Designing an antibody against a winged helix-turn-helix protein

The site on this winged helix-turn-helix domain-containing protein posed a mixed chemical problem. Aromatic rings, small residues and a charged arginine shared a helical surface bordered by loops. A binder had to cover the greasy parts while compensating any polar groups it took out of water. All structures and binding effects here were model predictions and should not be taken as experimental findings.

Target sequence: MAGNIDPAPLPRNDVRRIYDLIAHSPTPLTLEQVTAQCPQYAPGQVYWACGTMVRQAIIRPQPAARSDRANPDPGFDVLLPFEENYIGWEDAK

Starting antibody Fv: VH: QVQLQESGPGLVAPSQSLSITCTVSGFSLKNSILNWVRQPPGKGLEWLGMIVLRRYEYYNSALKSRLSISKDNSKSQVFLKMNSLHTDDTARYYCARLLKLDSDYWGQGTTLTVSS VL: DIVLTQSPASLSASVGETVTITCRASGNVYNNLAWYQQKQGKSPQLLVYYNSMLADGVPSRFSGSGSGTQYSLKINSLQPEDFGSYYCQHEFLWTDTFGGGTKLEIK

Predicted starting complex, target first:
Amino acid sequence: MAGNIDPAPLPRNDVRRIYDLIAHSPTPLTLEQVTAQCPQYAPGQVYWACGTMVRQAIIRPQPAARSDRANPDPGFDVLLPFEENYIGWEDAK
Amino acid sequence: QVQLQESGPGLVAPSQSLSITCTVSGFSLKNSILNWVRQPPGKGLEWLGMIVLRRYEYYNSALKSRLSISKDNSKSQVFLKMNSLHTDDTARYYCARLLKLDSDYWGQGTTLTVSS
Amino acid sequence: DIVLTQSPASLSASVGETVTITCRASGNVYNNLAWYQQKQGKSPQLLVYYNSMLADGVPSRFSGSGSGTQYSLKINSLQPEDFGSYYCQHEFLWTDTFGGGTKLEIK
């Protein structure tokens, strides 16, 4: 049923929950792992939130290494604190 | 008022390198994401890459080996460099803010012709 | 890498008609799909983002819909200013891609 509902992009507090999940994980989470641990959100919303944080340099996909070619879904590194760096769609207005 | 303006060489010979500058105003480049997109004559749009905050760069995988994007926040400029030009690289080159959610801004584009 | 295939490649229509343009993705894009309009000689402009969200200033006669791998842009009651080219675009984490475009011409 994902994609049959047209959910809006996530508001700031929900993106923060996703950030916190990533930042507090003992190992870098992949997008699939983040999505699986956020069943309250549609997968597209999680993709959008992670992509937005990547574009804002708050998180990044771990750099490719030879072992990463066997795993095309890299985990996320956290680069910056969320509160002072995230700009949401409702904040840009 | 947000403005983006591309400037480049216009005409370049094959095998040489391209350098195009995007000059921005009306917003802080330091806190913004800029994209490069090109359009060959009579053809569609092709995303080339972007530079995000803190100078992280992401590229179209087919072109990655020939592309470099950089910026100078103090001059409000973003640069596109492309090496080993082919006649197929003839296109209008745009810089754009594509990642602002409910609005975007595009430059007028600058034409590059690659011809011997 | 996601490939976006638009259809039709070109379309002729009269003012007042309703048209639908489609975009097929090679894999699920989970509503992370946008539509752009480009009038001849002009820069592209965002119409729709995240499948169905209208960009600022876009008339309500434009609407986006779809899910999974199949998406559509519908234009109700075409106006003279609607003729031009239309592109779907997919935003994914650290890459973007455009569809091949659909040229909408006056019949």

Numbering runs sequentially along each chain. Binder residues are labelled heavy-chain or light-chain, and all others are the target's. At the start, target R55 lay among heavy-chain I33, M50 and V52 and formed a salt bridge with light-chain D96, while target Y47 and W48 met mostly hydrophobic side chains. Each round mutated the best design so far and was compared with it, and only improvements were carried forward.

The first round looked at light-chain S52K/T95W, and the predicted call was no real change in binding. The serine had hydrogen-bonded to target D6, whereas the lysine only brushed it despite their opposite charges. Tryptophan, like the threonine before it, merely grazed target R55. Neither larger side chain found much to hold.

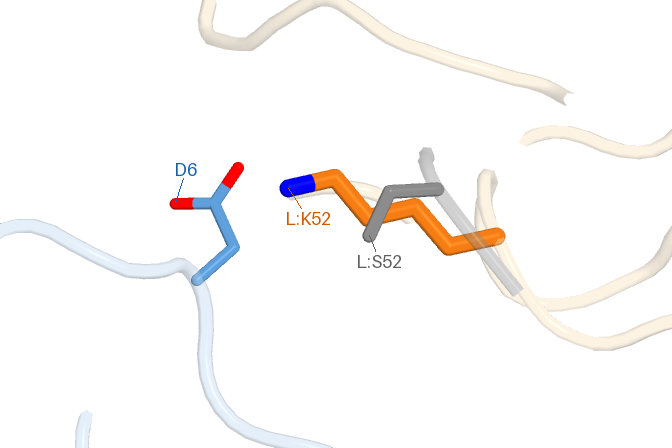
Light-chain S52K near target D6, with the old side chain gray, the new one orange and target residues blue. Throughout, dashed lines are the polar contacts of just the one model drawn; the text goes by what most predictions agree on, which may be fewer bonds.

Think of the next round, heavy-chain V52L/K100Q with light-chain N32R, as a predicted downgrade. Heavy-chain position 52 stopped packing against target R55, and position 100 still had no steady partner. The light-chain arginine reached target Y47, G51 and T52 but gave up the asparagine's hydrogen bond to the G44 backbone. Longer side chains may have fitted these places poorly.

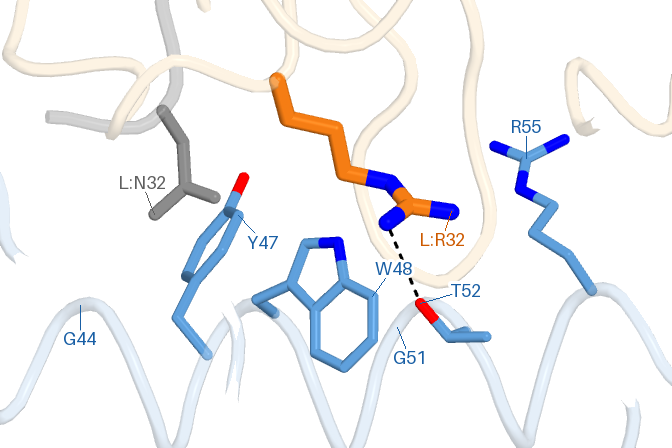
Light-chain N32R with target G44, Y47, W48, G51, T52 and R55.

Heavy-chain I33L/L99K had a neutral influence on predicted binding. Position 33 slipped from target R55 to a faint touch on V54, and the lysine at 99 lost the leucine's marginal contact with R55. New packing by heavy-chain Y56 on target P63, and heavy-chain Y58 on target P61, may have offset this.

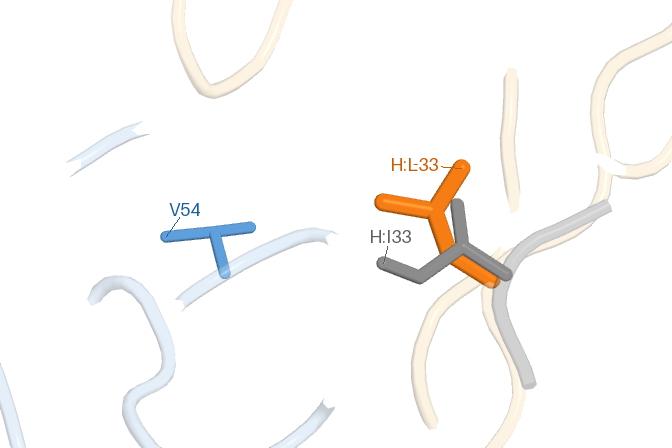
Heavy-chain I33L near target V54, with the old binder laid onto the new pose.

For heavy-chain V52T with light-chain N32M, the interface was predicted to bind far worse. The valine had rested against target R55 and the asparagine had bonded to the G44 backbone, a bond methionine's side chain cannot donate. The variant could not be placed with confidence, so no new contacts were available to explain the loss.

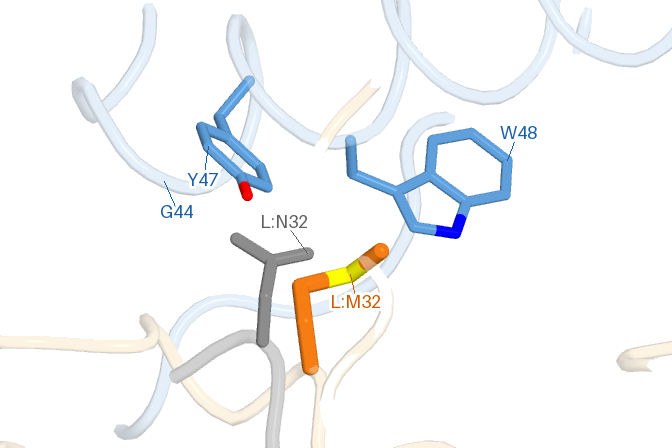
Light-chain N32M with target G44, Y47 and W48.

Heavy-chain R54W with light-chain Y50K/W94Y: a worse binder, by prediction. The heavy-chain arginine had lain against target A57 and L80 and hydrogen-bonded to N85, and tryptophan kept none of this. Light-chain Y50 had spread over target P7, A8, P9, G44 and W48 and bonded to the Q45 backbone, but lysine retained only W48. Light-chain Y94 still covered target P61 and P74, making the other substitutions likelier culprits.

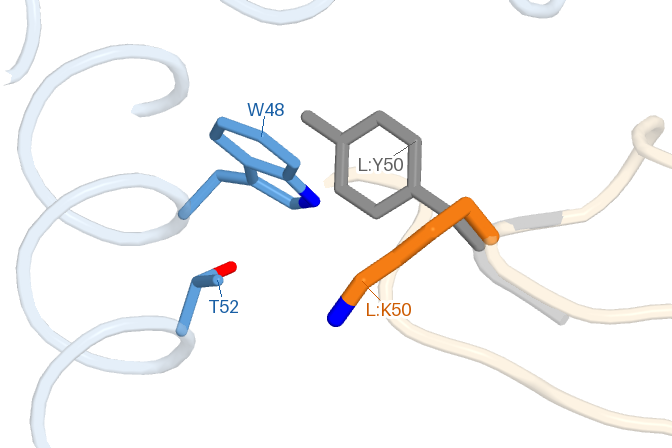
Light-chain Y50K with target W48 and T52, with the old binder laid onto the new pose.

The variant with heavy-chain S32Y and light-chain F92G was predicted to be a far stronger binder, and it became the best design so far. The new tyrosine only skimmed target I87. Glycine surrendered the phenylalanine's packing on target Y47, but its backbone hydrogen-bonded to R55. Light-chain L93 gained a backbone bond to target Y47, and light-chain N32 now packed on that ring. Removing a bulky side chain probably let the loop's main chain approach the helix, although neither mutation was tested alone.

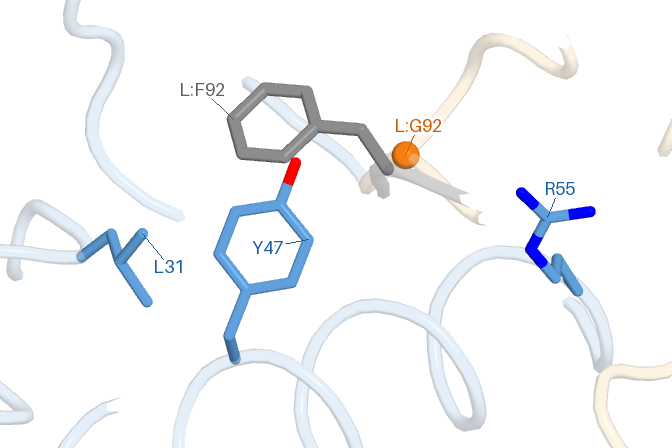
Light-chain F92G with target L31, Y47 and R55.

The following round examined heavy-chain K100L/L101M with light-chain M53R, and the prediction was reduced binding. Heavy-chain K100 now lay against target G51 and R55, despite sharing the arginine's charge, and made a backbone hydrogen bond to W48. Leucine found no steady contact there. Heavy-chain M101 kept target W48 and W89 and added P9, but lost I87 and G88, while light-chain R53 loosened from target P9. The lost contacts apparently outweighed any relief of charge repulsion.

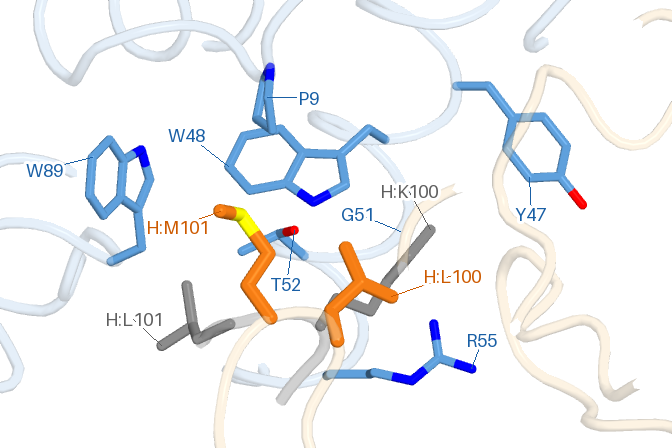
Heavy-chain L101M/K100L with target P9, W48, G51, R55 and W89.

Heavy-chain L99D/K100L amounted to a downgrade in modelled binding. Position 99 had lightly touched target T52, R55 and Q56, and position 100 had engaged W48, G51 and R55. Neither replacement held the target. Aspartate might have paired with R55, but no salt bridge formed: nearness in sequence does not guarantee the right geometry.

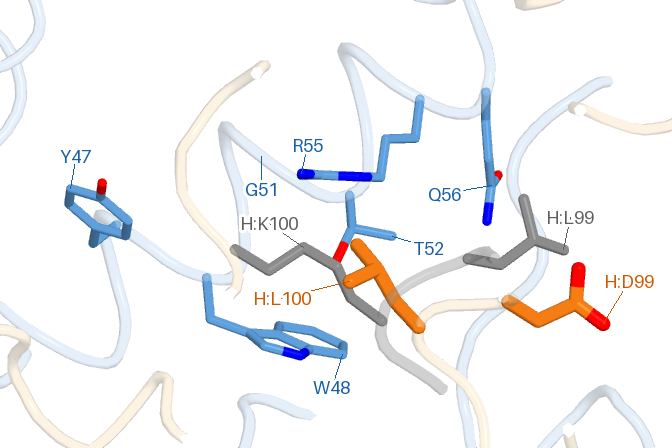
Heavy-chain K100L/L99D with target W48, G51, T52, R55 and Q56.

Heavy-chain V52L/K100P with light-chain N51A was predicted to disfavor binding strongly. Heavy-chain L52 added target R55 to the valine's contact with A57, and light-chain position 51 stayed out of the interface. Heavy-chain P100 touched only target A92, abandoning W48, G51 and R55. Proline restricts the backbone and lacks an amide hydrogen, so it may have distorted the loop.

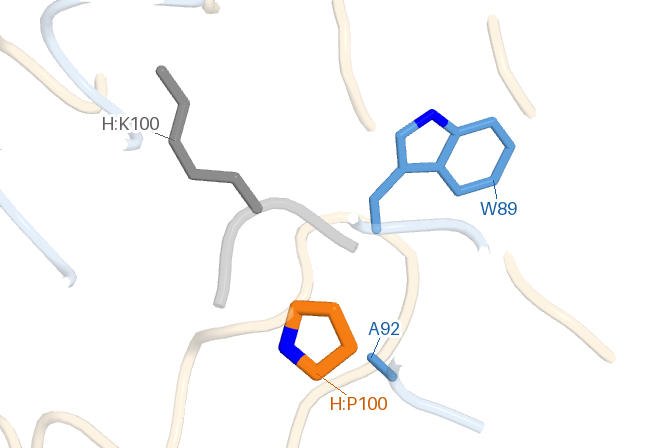
Heavy-chain K100P with target W89 and A92, with the old binder laid onto the new pose.

For heavy-chain Y32V/L99N with light-chain N32S, the modelled interface bound about as well as before. Heavy-chain V32 lost the faint touch on target I87, while heavy-chain N99 packed on target R55 and made a backbone hydrogen bond to it. The light-chain serine kept target Y47 but lost W48 and the G44 bond, so that bond was dispensable in this setting. The tolerated loss of tyrosine hinted that light-chain F92G had driven the earlier gain.

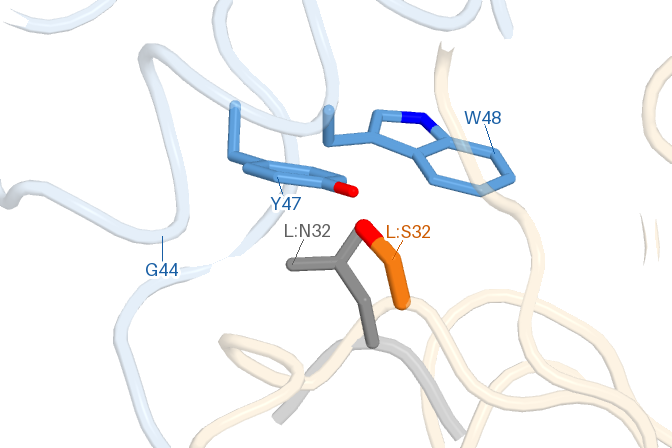
Light-chain N32S with target G44, Y47 and W48.

Heavy-chain D102N with light-chain Y50F/L93G: a weaker predicted binder. Heavy-chain position 102 remained peripheral. Light-chain F50 preserved the ring's packing but, lacking a hydroxyl, lost the bond to the target Q45 backbone. Light-chain G93 gave up packing on target Y47 and C50 and the backbone bond to Y47, and light-chain G92 lost its bond to target R55. The leucine may have been steadying this loop.

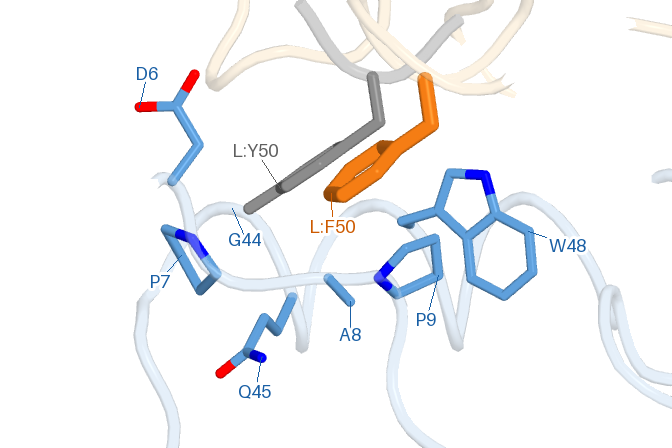
Light-chain Y50F with target A8, P9, G44, Q45 and W48.

The heavy-chain K100L/L101M variant was predicted to be weaker than the best design so far. Leucine at 100 exchanged the lysine's contacts for packing on target T52, while methionine at 101 lost hold of W48, I87, G88 and W89. The pair was therefore unfavorable even without light-chain M53R, plausibly because the loop did not seat well.

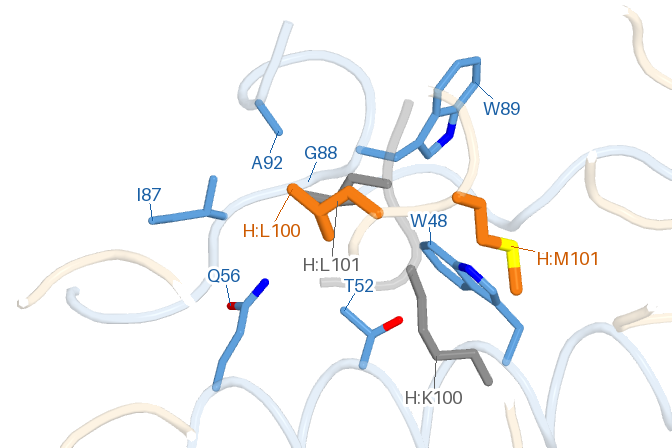
Heavy-chain L101M/K100L with target W48, T52, I87, G88 and W89.

Next came light-chain S52M/E91Y, and the predicted call was greatly reduced binding. The methionine just reached target D6, and the tyrosine, much like the glutamate, only grazed Y47 and R55, now also W48. These faint contacts explained little. The pose shifted, however, and swapping an acid near R55 for a bulky ring may have upset both charge balance and fit.

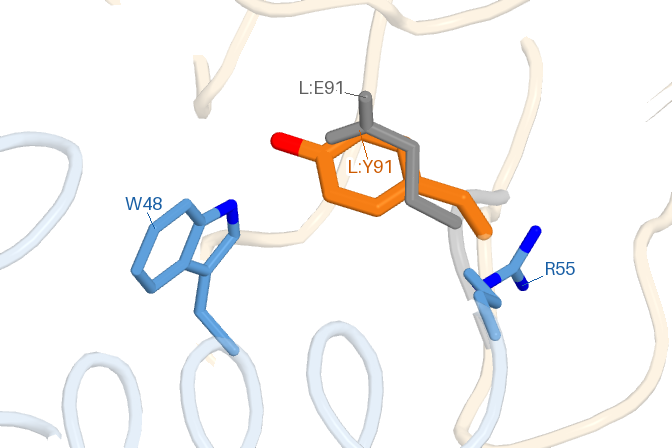
Light-chain E91Y with target W48 and R55.

Think of heavy-chain L98E/K100L/L101M as a predicted upgrade, and the new best design so far. Where leucine at 98 had hardly touched target R55, glutamate packed against it and formed a salt bridge. The pose shifted, with heavy-chain L100 settling on target W48, G88 and W89, and heavy-chain M101 on target W48, G51 and R55. Because K100L/L101M alone had lost ground, L98E made the difference in this combination. Anchoring the loop to the arginine probably positioned its hydrophobic neighbors.

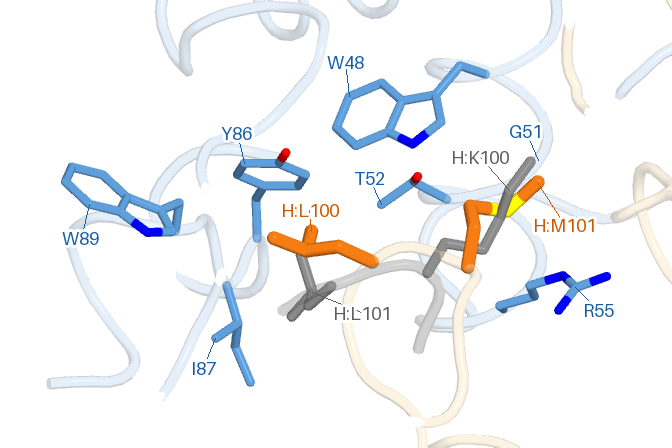
Heavy-chain K100L/L101M with target W48, G51, R55, I87 and W89.

Heavy-chain V52T/L99D left predicted binding essentially unchanged. Threonine, shaped much like valine, still packed on target R55, which cast suspicion on light-chain N32M for the earlier collapse, albeit in a different background. Aspartate traded the leucine's packing on target I87 and A92 for a salt bridge with K93, apparently an even exchange.

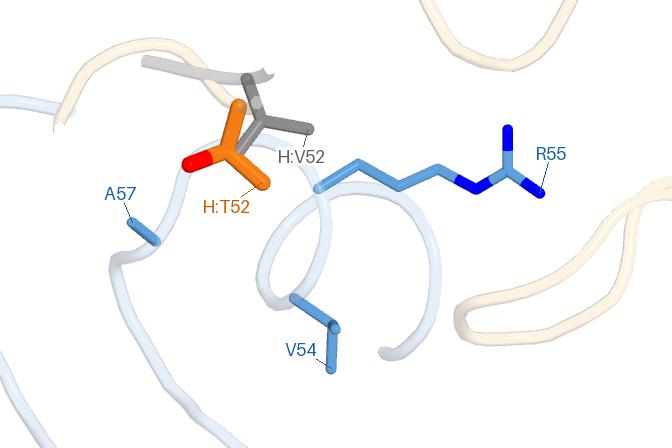
Heavy-chain V52T with target V54, R55 and A57.

For heavy-chain M50Q with light-chain N32D/D96W, the interface was computed to bind far worse. Light-chain W96 lost the salt bridge to target R55, and heavy-chain Q50 lost the methionine's packing on it. Light-chain D32, unable to donate asparagine's hydrogen bond, let go of target G44 and Y47 and only brushed W48. Dismantling the arginine's surroundings was probably costly, though the mutations could not be separated.

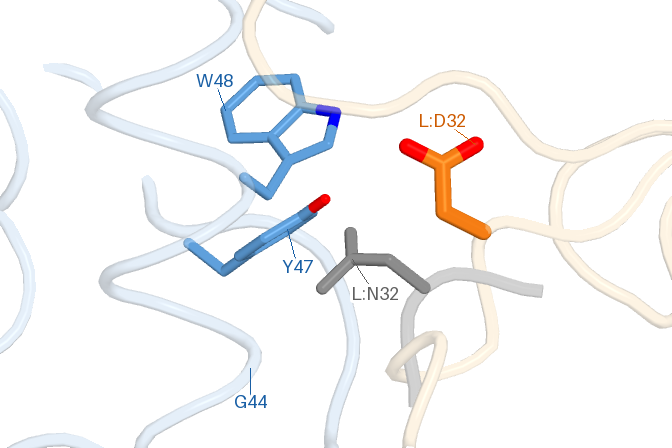
Light-chain N32D with target G44, Y47 and W48.

Heavy-chain V52I with light-chain Y49H: no appreciable change in predicted binding. Isoleucine kept target R55 and added A57, while histidine lost the framework tyrosine's hydrogen bond to the target P7 backbone. Either both effects were small or they cancelled.

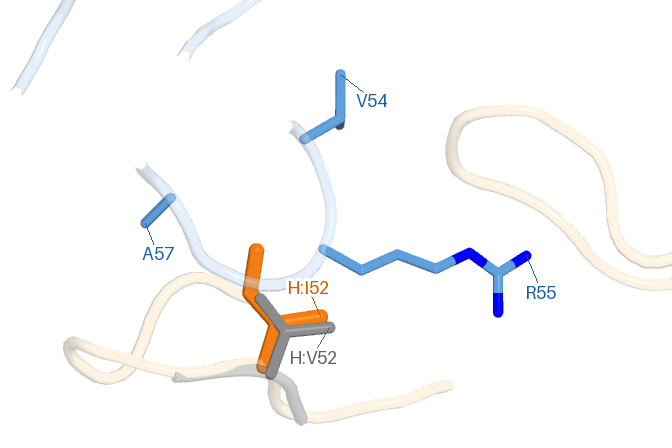
Heavy-chain V52I with target V54, R55 and A57.

The variant with heavy-chain Y58K and light-chain Y30A/L54K was predicted to be far weaker than the best design so far. Heavy-chain K58 replaced a ring lying on target V54 with a positive charge close to R55. Light-chain A30 lost the tyrosine's packing on target P43 and Y47, and light-chain position 54 made no contact either way. Repulsion and lost aromatic cover probably both contributed.

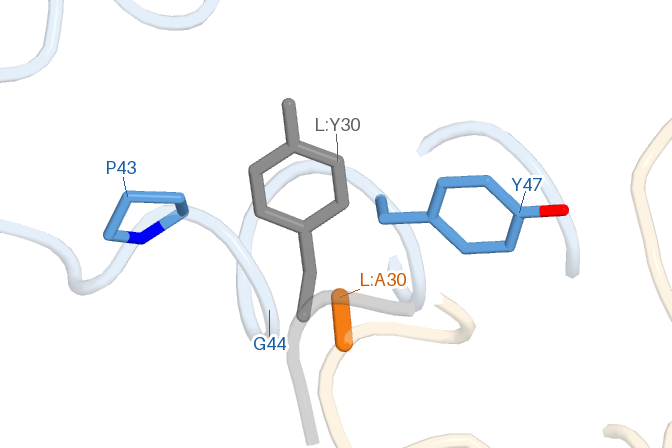
Light-chain Y30A with target P43, G44 and Y47.

The best design overall carried heavy-chain S32Y/L98E/K100L/L101M and light-chain F92G. It had a confidently modelled interface and was predicted to bind far better than the start.

Final sequence: VH: QVQLQESGPGLVAPSQSLSITCTVSGFSLKNYILNWVRQPPGKGLEWLGMIVLRRYEYYNSALKSRLSISKDNSKSQVFLKMNSLHTDDTARYYCARELLMDSDYWGQGTTLTVSS VL: DIVLTQSPASLSASVGETVTITCRASGNVYNNLAWYQQKQGKSPQLLVYYNSMLADGVPSRFSGSGSGTQYSLKINSLQPEDFGSYYCQHEGLWTDTFGGGTKLEIK

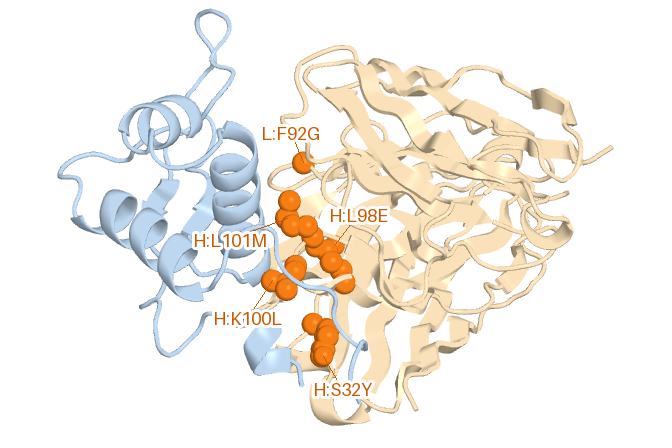
The final complex, with the target pale blue, the binder pale orange and side chains differing from the start as orange spheres.

The predictions favored a binder built around target R55. That meant acids at heavy-chain 98 and light-chain 96, backbone hydrogen bonds from the light-chain loop containing G92, and nonpolar packing from heavy-chain M50 and M101. Heavy-chain 52 suited a beta-branched residue: valine, threonine or isoleucine.

Around target Y47 and W48, they favored tyrosines at light-chain 30 and 50, leucine at light-chain 93 and a small neutral polar residue at light-chain 32. Heavy-chain L100 and M101 covered target W48 to advantage only alongside heavy-chain E98. Heavy-chain R54 and Y58 held the flank at target N85 and V54, while heavy-chain 32 and 99 tolerated variety.

Most mutations were tested in groups, so the warnings are inferences. The predictions argued against removing acids or adding positive charge near target R55, stripping the contacting tyrosines, placing bulk at light-chain 91 or 92, using long or charged residues at light-chain 32, and putting proline at heavy-chain 100.